# A nanobody against an excisionase-family DNA-binding protein

An arginine in a loop marked one side of the binding site on this target, a bacterial DNA-binding domain protein of the excisionase family. Near it, helices presented a tyrosine, several leucines, a tryptophan and a run of glutamates. All structures and binding effects described here were predicted by computation, and none was measured.

Target sequence: MPDNQRLNQEYDILSKKEVAAYLRLDEHTAYRMARKGEIPAYKVAGQWRFKKMMIEEWLEQNLKYEKQGGQ

Starting nanobody: EVQLVESGGGLVQAGGSLRLFCAASGFTVSDYHIAWLRQAPGKRREWVALITILGSTRYADSVKDRFTISRDNAKNTVSLQMNSLKPEDTAIYFCARVRGVRYDLWGQGTQVTVSS

Backbone model:
Amino acid sequence: MPDNQRLNQEYDILSKKEVAAYLRLDEHTAYRMARKGEIPAYKVAGQWRFKKMMIEEWLEQNLKYEKQGGQ
Amino acid sequence: EVQLVESGGGLVQAGGSLRLFCAASGFTVSDYHIAWLRQAPGKRREWVALITILGSTRYADSVKDRFTISRDNAKNTVSLQMNSLKPEDTAIYFCARVRGVRYDLWGQGTQVTVSS
């Protein structure tokens, strides 16, 4: 199917598992970052939720600097 | 072995256009966010554009509305269409793969020179 089905999902809320896949991180790392407030996230009924648009803006801001010395 | 290889750079007059290509081998380009960055002589490398796994695109303010990043999954490439080029766009252009919020793989770069 065309990628246009994904347009409605651009406003979607992602789970922890989906955010980990989106960032190419393992789920434990994504969970730790959410708990520490390092990823824009909120908790609903015990489940971490992530607004896709906020994740994309957050990613852009972090990538504007070329980071040095990271592994 | 994983690698990124840029191509398509060259000399172009101000106001002209150029298309850069970033070819991925050893991994599927649509499985990662891919960025273009550039480094002008004597300056730090700066972010230019980003295409996400889901196809969303983002641009630095200095290139917005002039540059377009796109992905060709069949050829496993990402490209950067650069229009209305200015002398200040002169730089070595790099593509890079993103993991988390860091670049974990870089190409060797391709030179773009815009003459006035």

Residues are numbered sequentially along each chain, without an antibody numbering scheme. Each trial made one change to the nanobody and was compared with the parent sequence, the best design up to that point.

## The Y22 and R24 side, and the L63 contact

The first trial made L54→S in CDR2, where the leucine had rested against the target's Y22 and K52. The change was predicted to improve binding and was carried forward. The serine formed a hydrogen bond to Y22, and the binder's R99 gained one to the backbone of the target's R24, although the binder's L50 and T52 each gave up some packing. A small polar group probably suited this spot better than a bulky hydrocarbon.

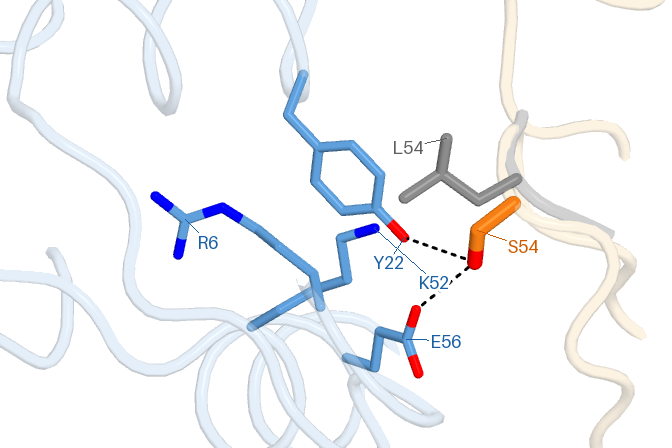
L54→S near the target's Y22, K52 and E56, with the old side chain in gray, the new one in orange and target residues in blue. Dashes in these pictures mark polar contacts in a single prediction; the text counts only contacts that most of the models share.

In CDR1, Y32→K replaced a ring that lay against the target's R24. The result was a poorer predicted binder, despite a new salt bridge between the binder's R102 and the target's E66. The lysine found no lasting contact. Aromatic rings stack well on arginine, whereas a second positive charge would be expected to repel it.

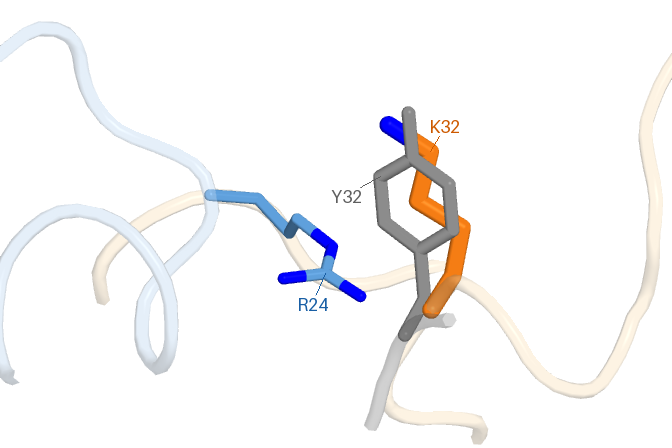
Y32→K beside the target's R24.

Y103→M altered a CDR3 tyrosine that both packed against the target's L63 and hydrogen-bonded to its backbone. This was predicted to impair binding. Methionine kept the packing but had no hydroxyl for the bond, and the binder's W47 took up contact with L63 as its V98 let go. Hydrophobic contact alone seemed insufficient here.

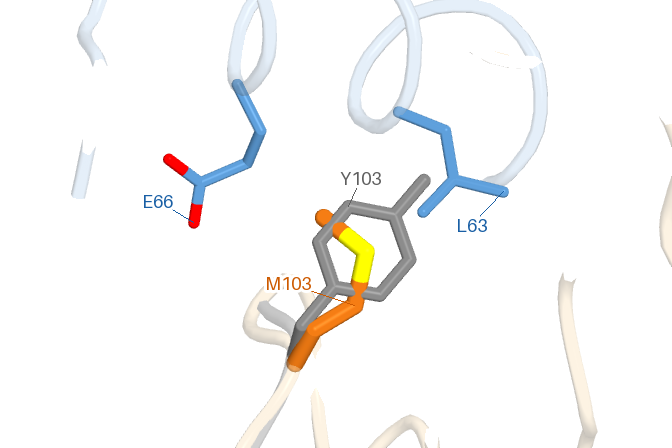
Y103→M with the target's L63 and E66.

Y32→W put a different ring in place of the tyrosine on the target's R24. The variant was a better predicted binder and became the parent sequence. Tryptophan touched the same arginine and gained no other partner. Its broader, electron-rich face may have made a stronger cation–π interaction with the guanidinium group.

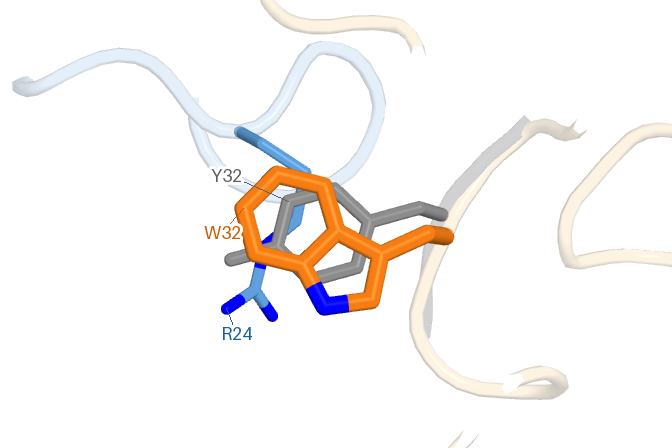
Y32→W beside the target's R24.

## CDR2 and the CDR3 backbone

S54→I exchanged the serine that hydrogen-bonded to the target's Y22 for a branched hydrocarbon. Predicted binding suffered. Isoleucine packed against the target's Y22 and K52, but the hydrogen bond disappeared, and the binder's T52 and R58 lost packing on the glutamate-bearing helix. The added bulk may have disturbed how CDR2 sat.

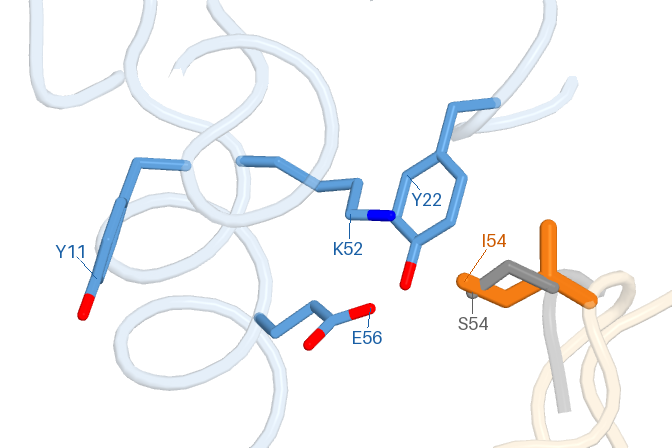
S54→I among the target's Y11, Y22, K52 and E56.

The binder's Y59, which only grazed the target's E60, was tested with Y59→I. Predicted binding stayed about the same, and the parent sequence was kept. Isoleucine made no persistent contact, suggesting that the position lay outside the working interface.

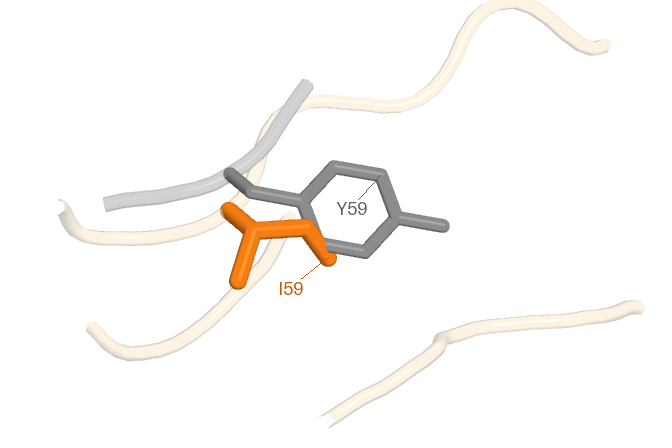
Y59→I, with no target residue near enough to be drawn.

G100→L added a side chain to a CDR3 residue whose backbone hydrogen-bonded to that of the target's L23. It gave a poorer predicted binder. Yet the bond survived, and the leucine reached the target's L25, M33 and W58, so the contacts did not explain the result. One possibility was that the loop needed a backbone conformation most accessible to glycine.

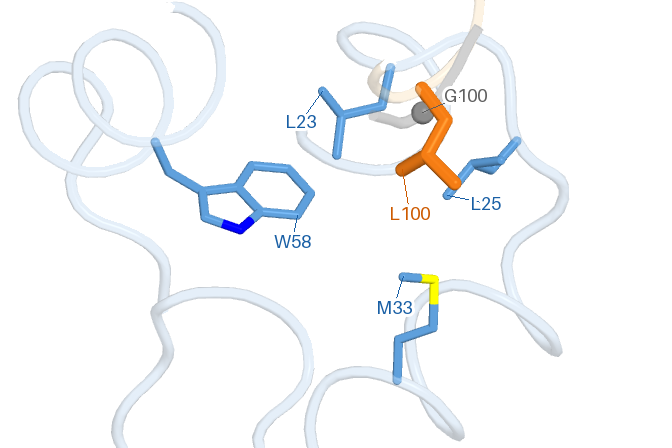
G100→L among the target's L23, L25, M33 and W58.

S54→L restored the original leucine in place of the serine bonded to the target's Y22, now with tryptophan at binder position 32. The reversal was predicted to impair binding. Like isoleucine, leucine leaned on the target's Y22 and K52 at the cost of the hydrogen bond and of neighboring contacts with E56 and E57. The agreement supported a preference for a small polar residue.

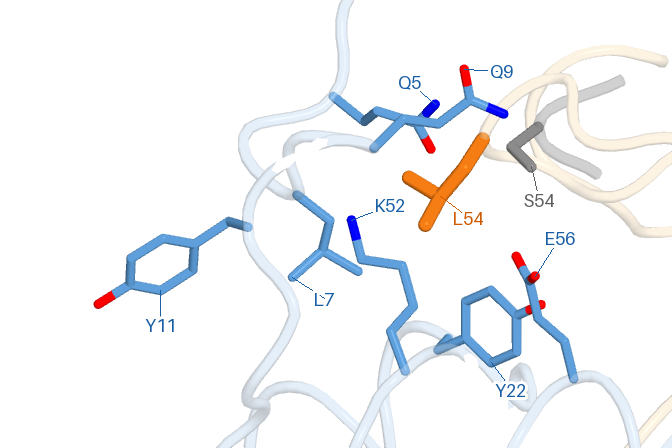
S54→L with nearby target residues, including Y22, K52 and E56.

## The glutamate face and the L59 and W58 patch

The binder's R58 lay across the target's E56, E57 and E60, forming a salt bridge with the last. R58→H left predicted binding essentially unchanged and was not adopted. Histidine packed against E56 and hydrogen-bonded to it, and the binder's T52 also bonded to E56. These interactions may have offset the lost salt bridge.

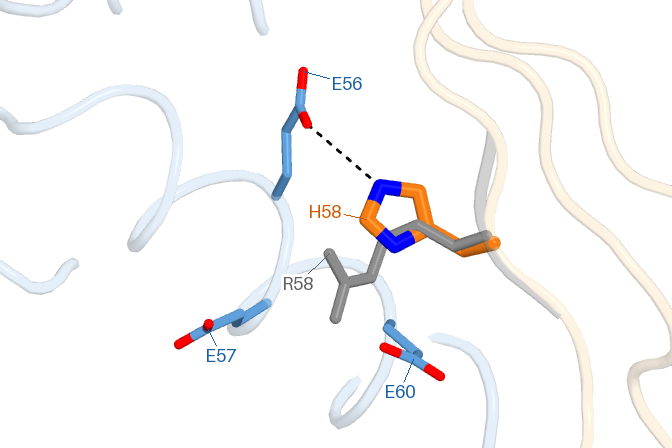
R58→H facing the target's E56, E57 and E60.

H33→I changed a CDR1 histidine that hydrogen-bonded to the backbone of the target's Y22 and packed against Y22 and L59. This variant was a poorer predicted binder. Isoleucine merely brushed those residues and L23, while the binder's S54 switched its hydrogen bond from Y22 to the target's K52. The histidine's flat shape and polar ring had probably helped hold this region in register.

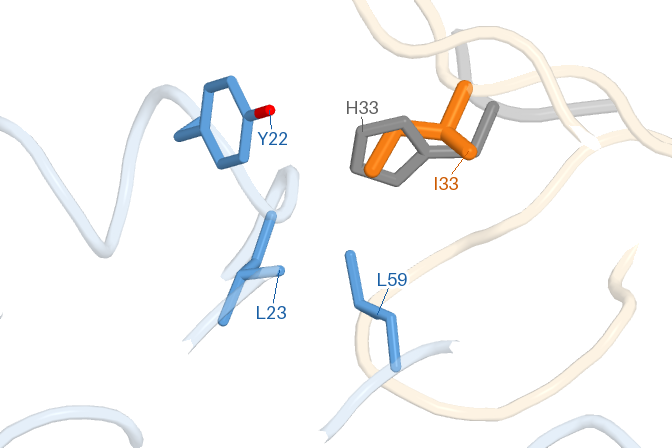
H33→I near the target's Y22, L23 and L59.

In CDR3, V101→T placed a hydroxyl on a side chain touching the target's W58 and N62. It had no clear effect on predicted binding, so valine stayed. Threonine, nearly the same shape, kept both partners, and the binder's R102 came against the target's E66. Some polarity was apparently tolerated here.

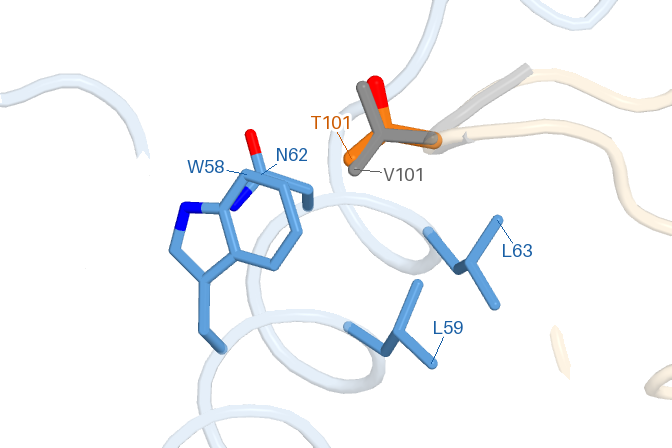
V101→T with the target's W58, L59, N62 and L63.

Y59→N returned to the binder tyrosine that skimmed the target's E60. The change was predicted to be about neutral and was set aside. Asparagine, like isoleucine before it, had no stable partner, which again suggested a peripheral position.

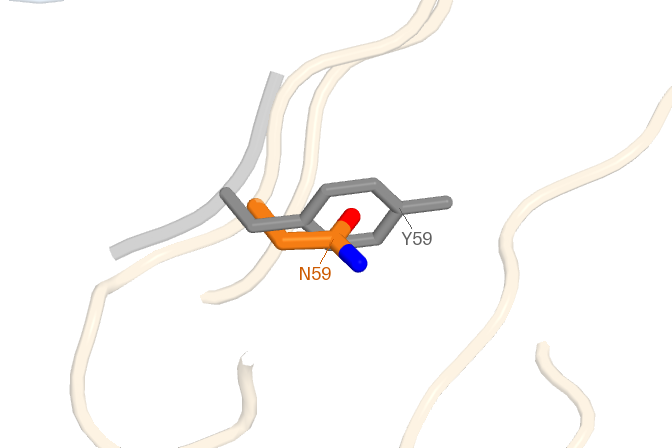
Y59→N, with no target residue within drawing range.

R58→Y replaced the arginine spanning the target's E56, E57 and E60 with an uncharged ring. The variant was predicted to bind about as well as the parent sequence, which was retained. Tyrosine packed against E56 and E60 and, along with the binder's T52, hydrogen-bonded to E56, while the binder's Y103 lost its bond to the target's L63. As with histidine, neutral hydrogen bonding seemed able to stand in for charge.

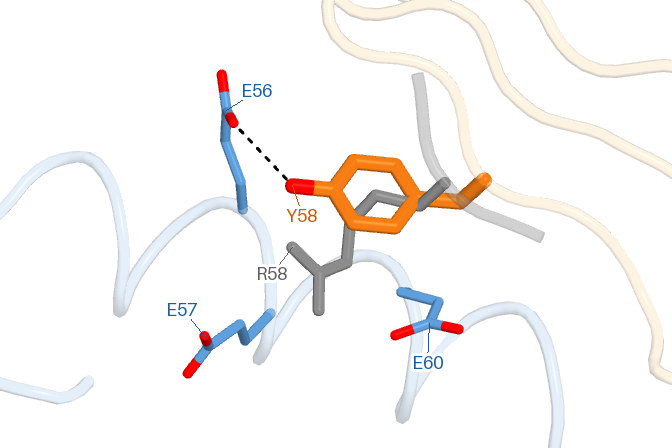
R58→Y facing the target's E56, E57 and E60.

## The L63 contact and the R24 loop

Y103→G removed the side chain that packed against the target's L63 and bonded to its backbone. The prediction was for impaired binding. Glycine made only a backbone hydrogen bond to the target's E66. Together with the methionine result, this suggested that the position needed tyrosine's combination of ring and hydroxyl.

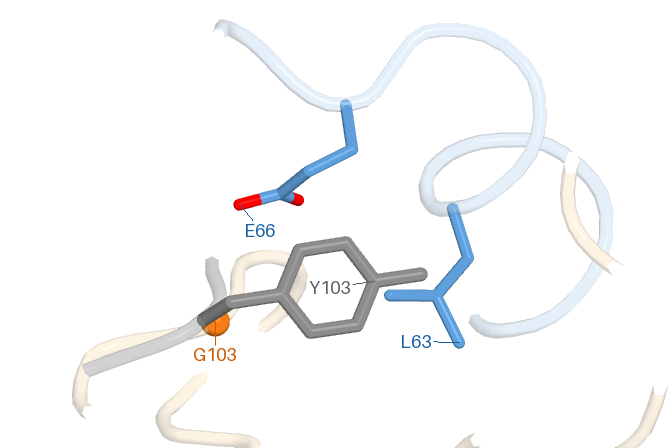
Y103→G with the target's L63 and E66.

W32→F shrank the ring lying on the target's R24 and produced a poorer predicted binder. Phenylalanine still touched the arginine, so the difference probably lay in the quality of the contact. Its smaller ring is generally a weaker partner for a cation than tryptophan's indole.

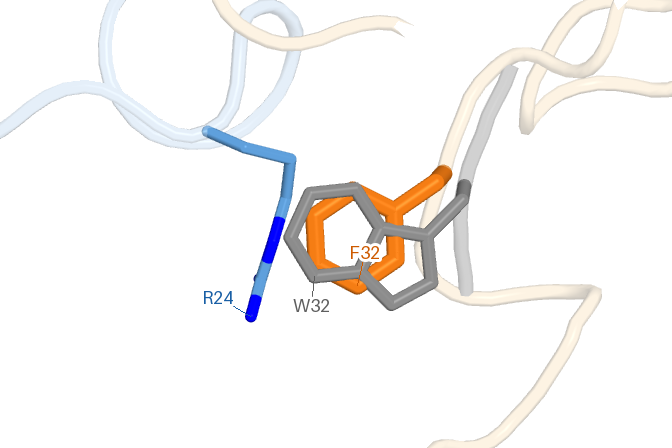
W32→F beside the target's R24.

R99→S shortened a CDR3 arginine that packed against the target's R24 and hydrogen-bonded to its backbone. This was predicted to impair binding severely. Serine scarcely reached the target's L23 and R24. Although two adjacent arginines might look unfavorable, their flat guanidinium groups can stack, and the packing and hydrogen bond apparently outweighed any repulsion.

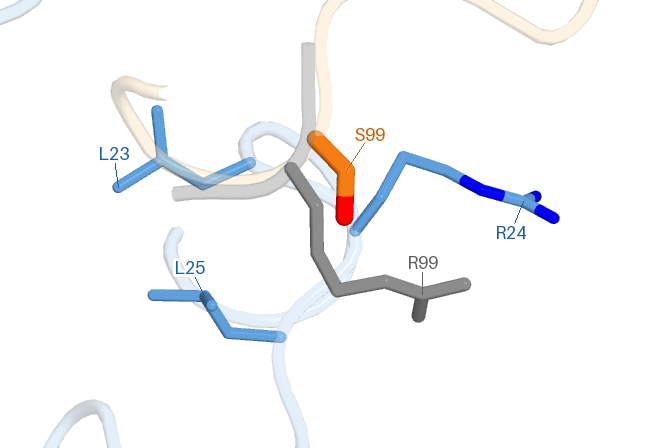
R99→S near the target's L23, R24 and L25.

## The E56 and W58 surfaces

T52→R introduced a long, charged side chain into CDR2, where threonine had rested on the target's E56. The outcome was a poorer predicted binder. Arginine kept that contact and formed a salt bridge with the target's E60, but the nanobody shifted on the target. Its I53 and S54 lost their hold on Y22, and its S56 lost a hydrogen bond to E56. Accommodating the arginine probably cost more than the salt bridge returned.

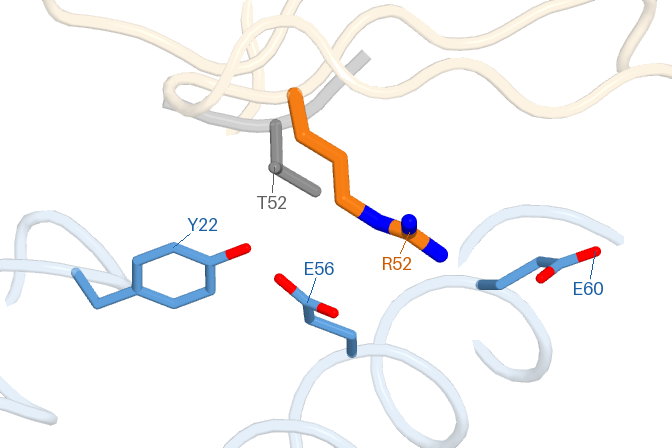
T52→R with the target's Y22, E56 and E60.

V101→P changed the CDR3 valine lying against the target's W58 and N62. It was predicted to improve binding and entered the parent sequence. Proline kept both contacts and also reached the target's M33. Its ring may have fitted this surface more closely while stiffening the loop, which threonine could not have done.

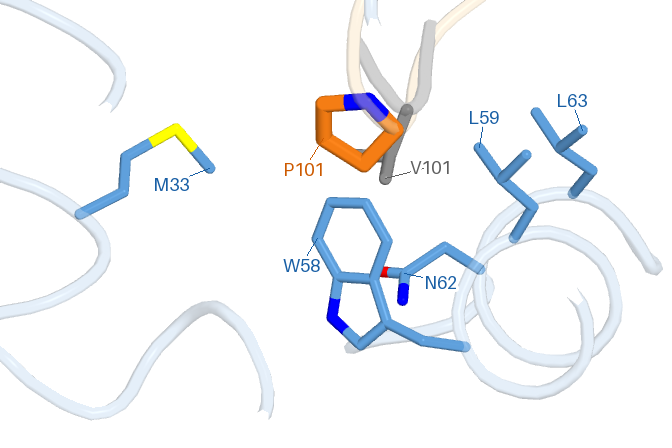
V101→P among the target's M33, W58, L59, N62 and L63.

R58→Y was tried again with the proline in place, replacing the arginine that lay on the target's E56 and E57 and formed a salt bridge with E60. Predicted binding again barely moved, and arginine stayed. Tyrosine packed against E56 and E60, it and the binder's T52 hydrogen-bonded to E56, and the binder's W47 lost contact with the target's L63. The exchange of interactions appeared roughly even.

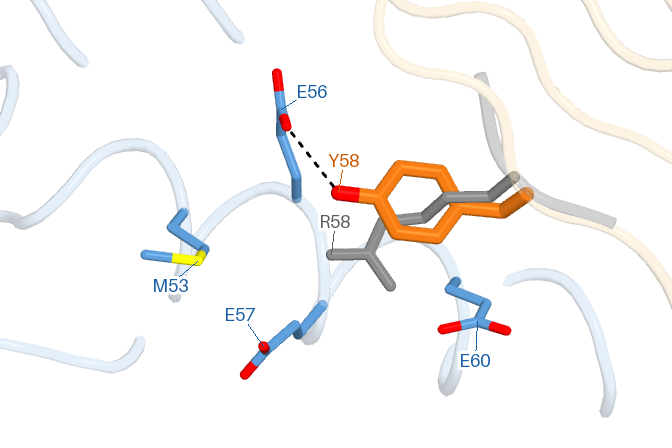
R58→Y with the target's M53, E56, E57 and E60.

## What the target favored

The best design carried L54→S, Y32→W and V101→P. It was a far better predicted binder than the starting nanobody, and its interface was modelled with confidence.

Final nanobody: EVQLVESGGGLVQAGGSLRLFCAASGFTVSDWHIAWLRQAPGKRREWVALITISGSTRYADSVKDRFTISRDNAKNTVSLQMNSLKPEDTAIYFCARVRGPRYDLWGQGTQVTVSS

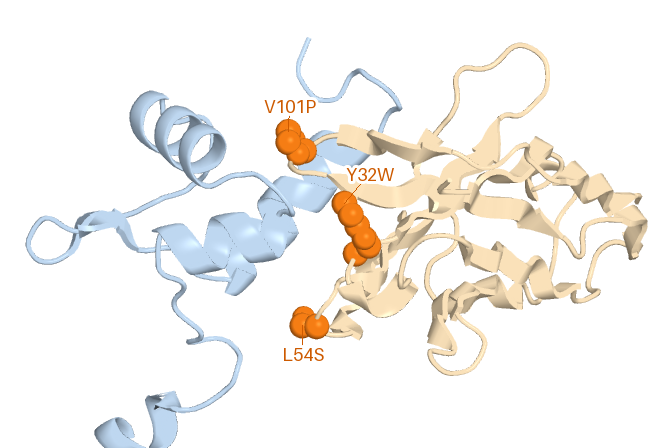
The final complex, with the target in pale blue, the binder in pale orange and the side chains that differ from the start as orange spheres.

Around the target's R24, the predictions favored a large aromatic ring at binder position 32, tryptophan above all, and arginine at 99. Near the target's Y22, they favored histidine at binder position 33 and a small hydrogen-bonding serine at 54. In CDR3, they preferred glycine at 100 against the target's L23 backbone, proline at 101 against its M33, W58 and N62, and tyrosine at 103 on its L63. Binder position 58 accepted arginine, histidine or tyrosine opposite the glutamates, and 59 was indifferent to the changes tried.

The predictions argued against lysine at binder position 32, bulky hydrocarbons at 54 or 100, arginine at 52, and replacements that gave up the hydrogen bonds of H33, R99 or Y103. Extra packing or a new salt bridge did not by itself make a better predicted binder, particularly when it displaced neighboring contacts.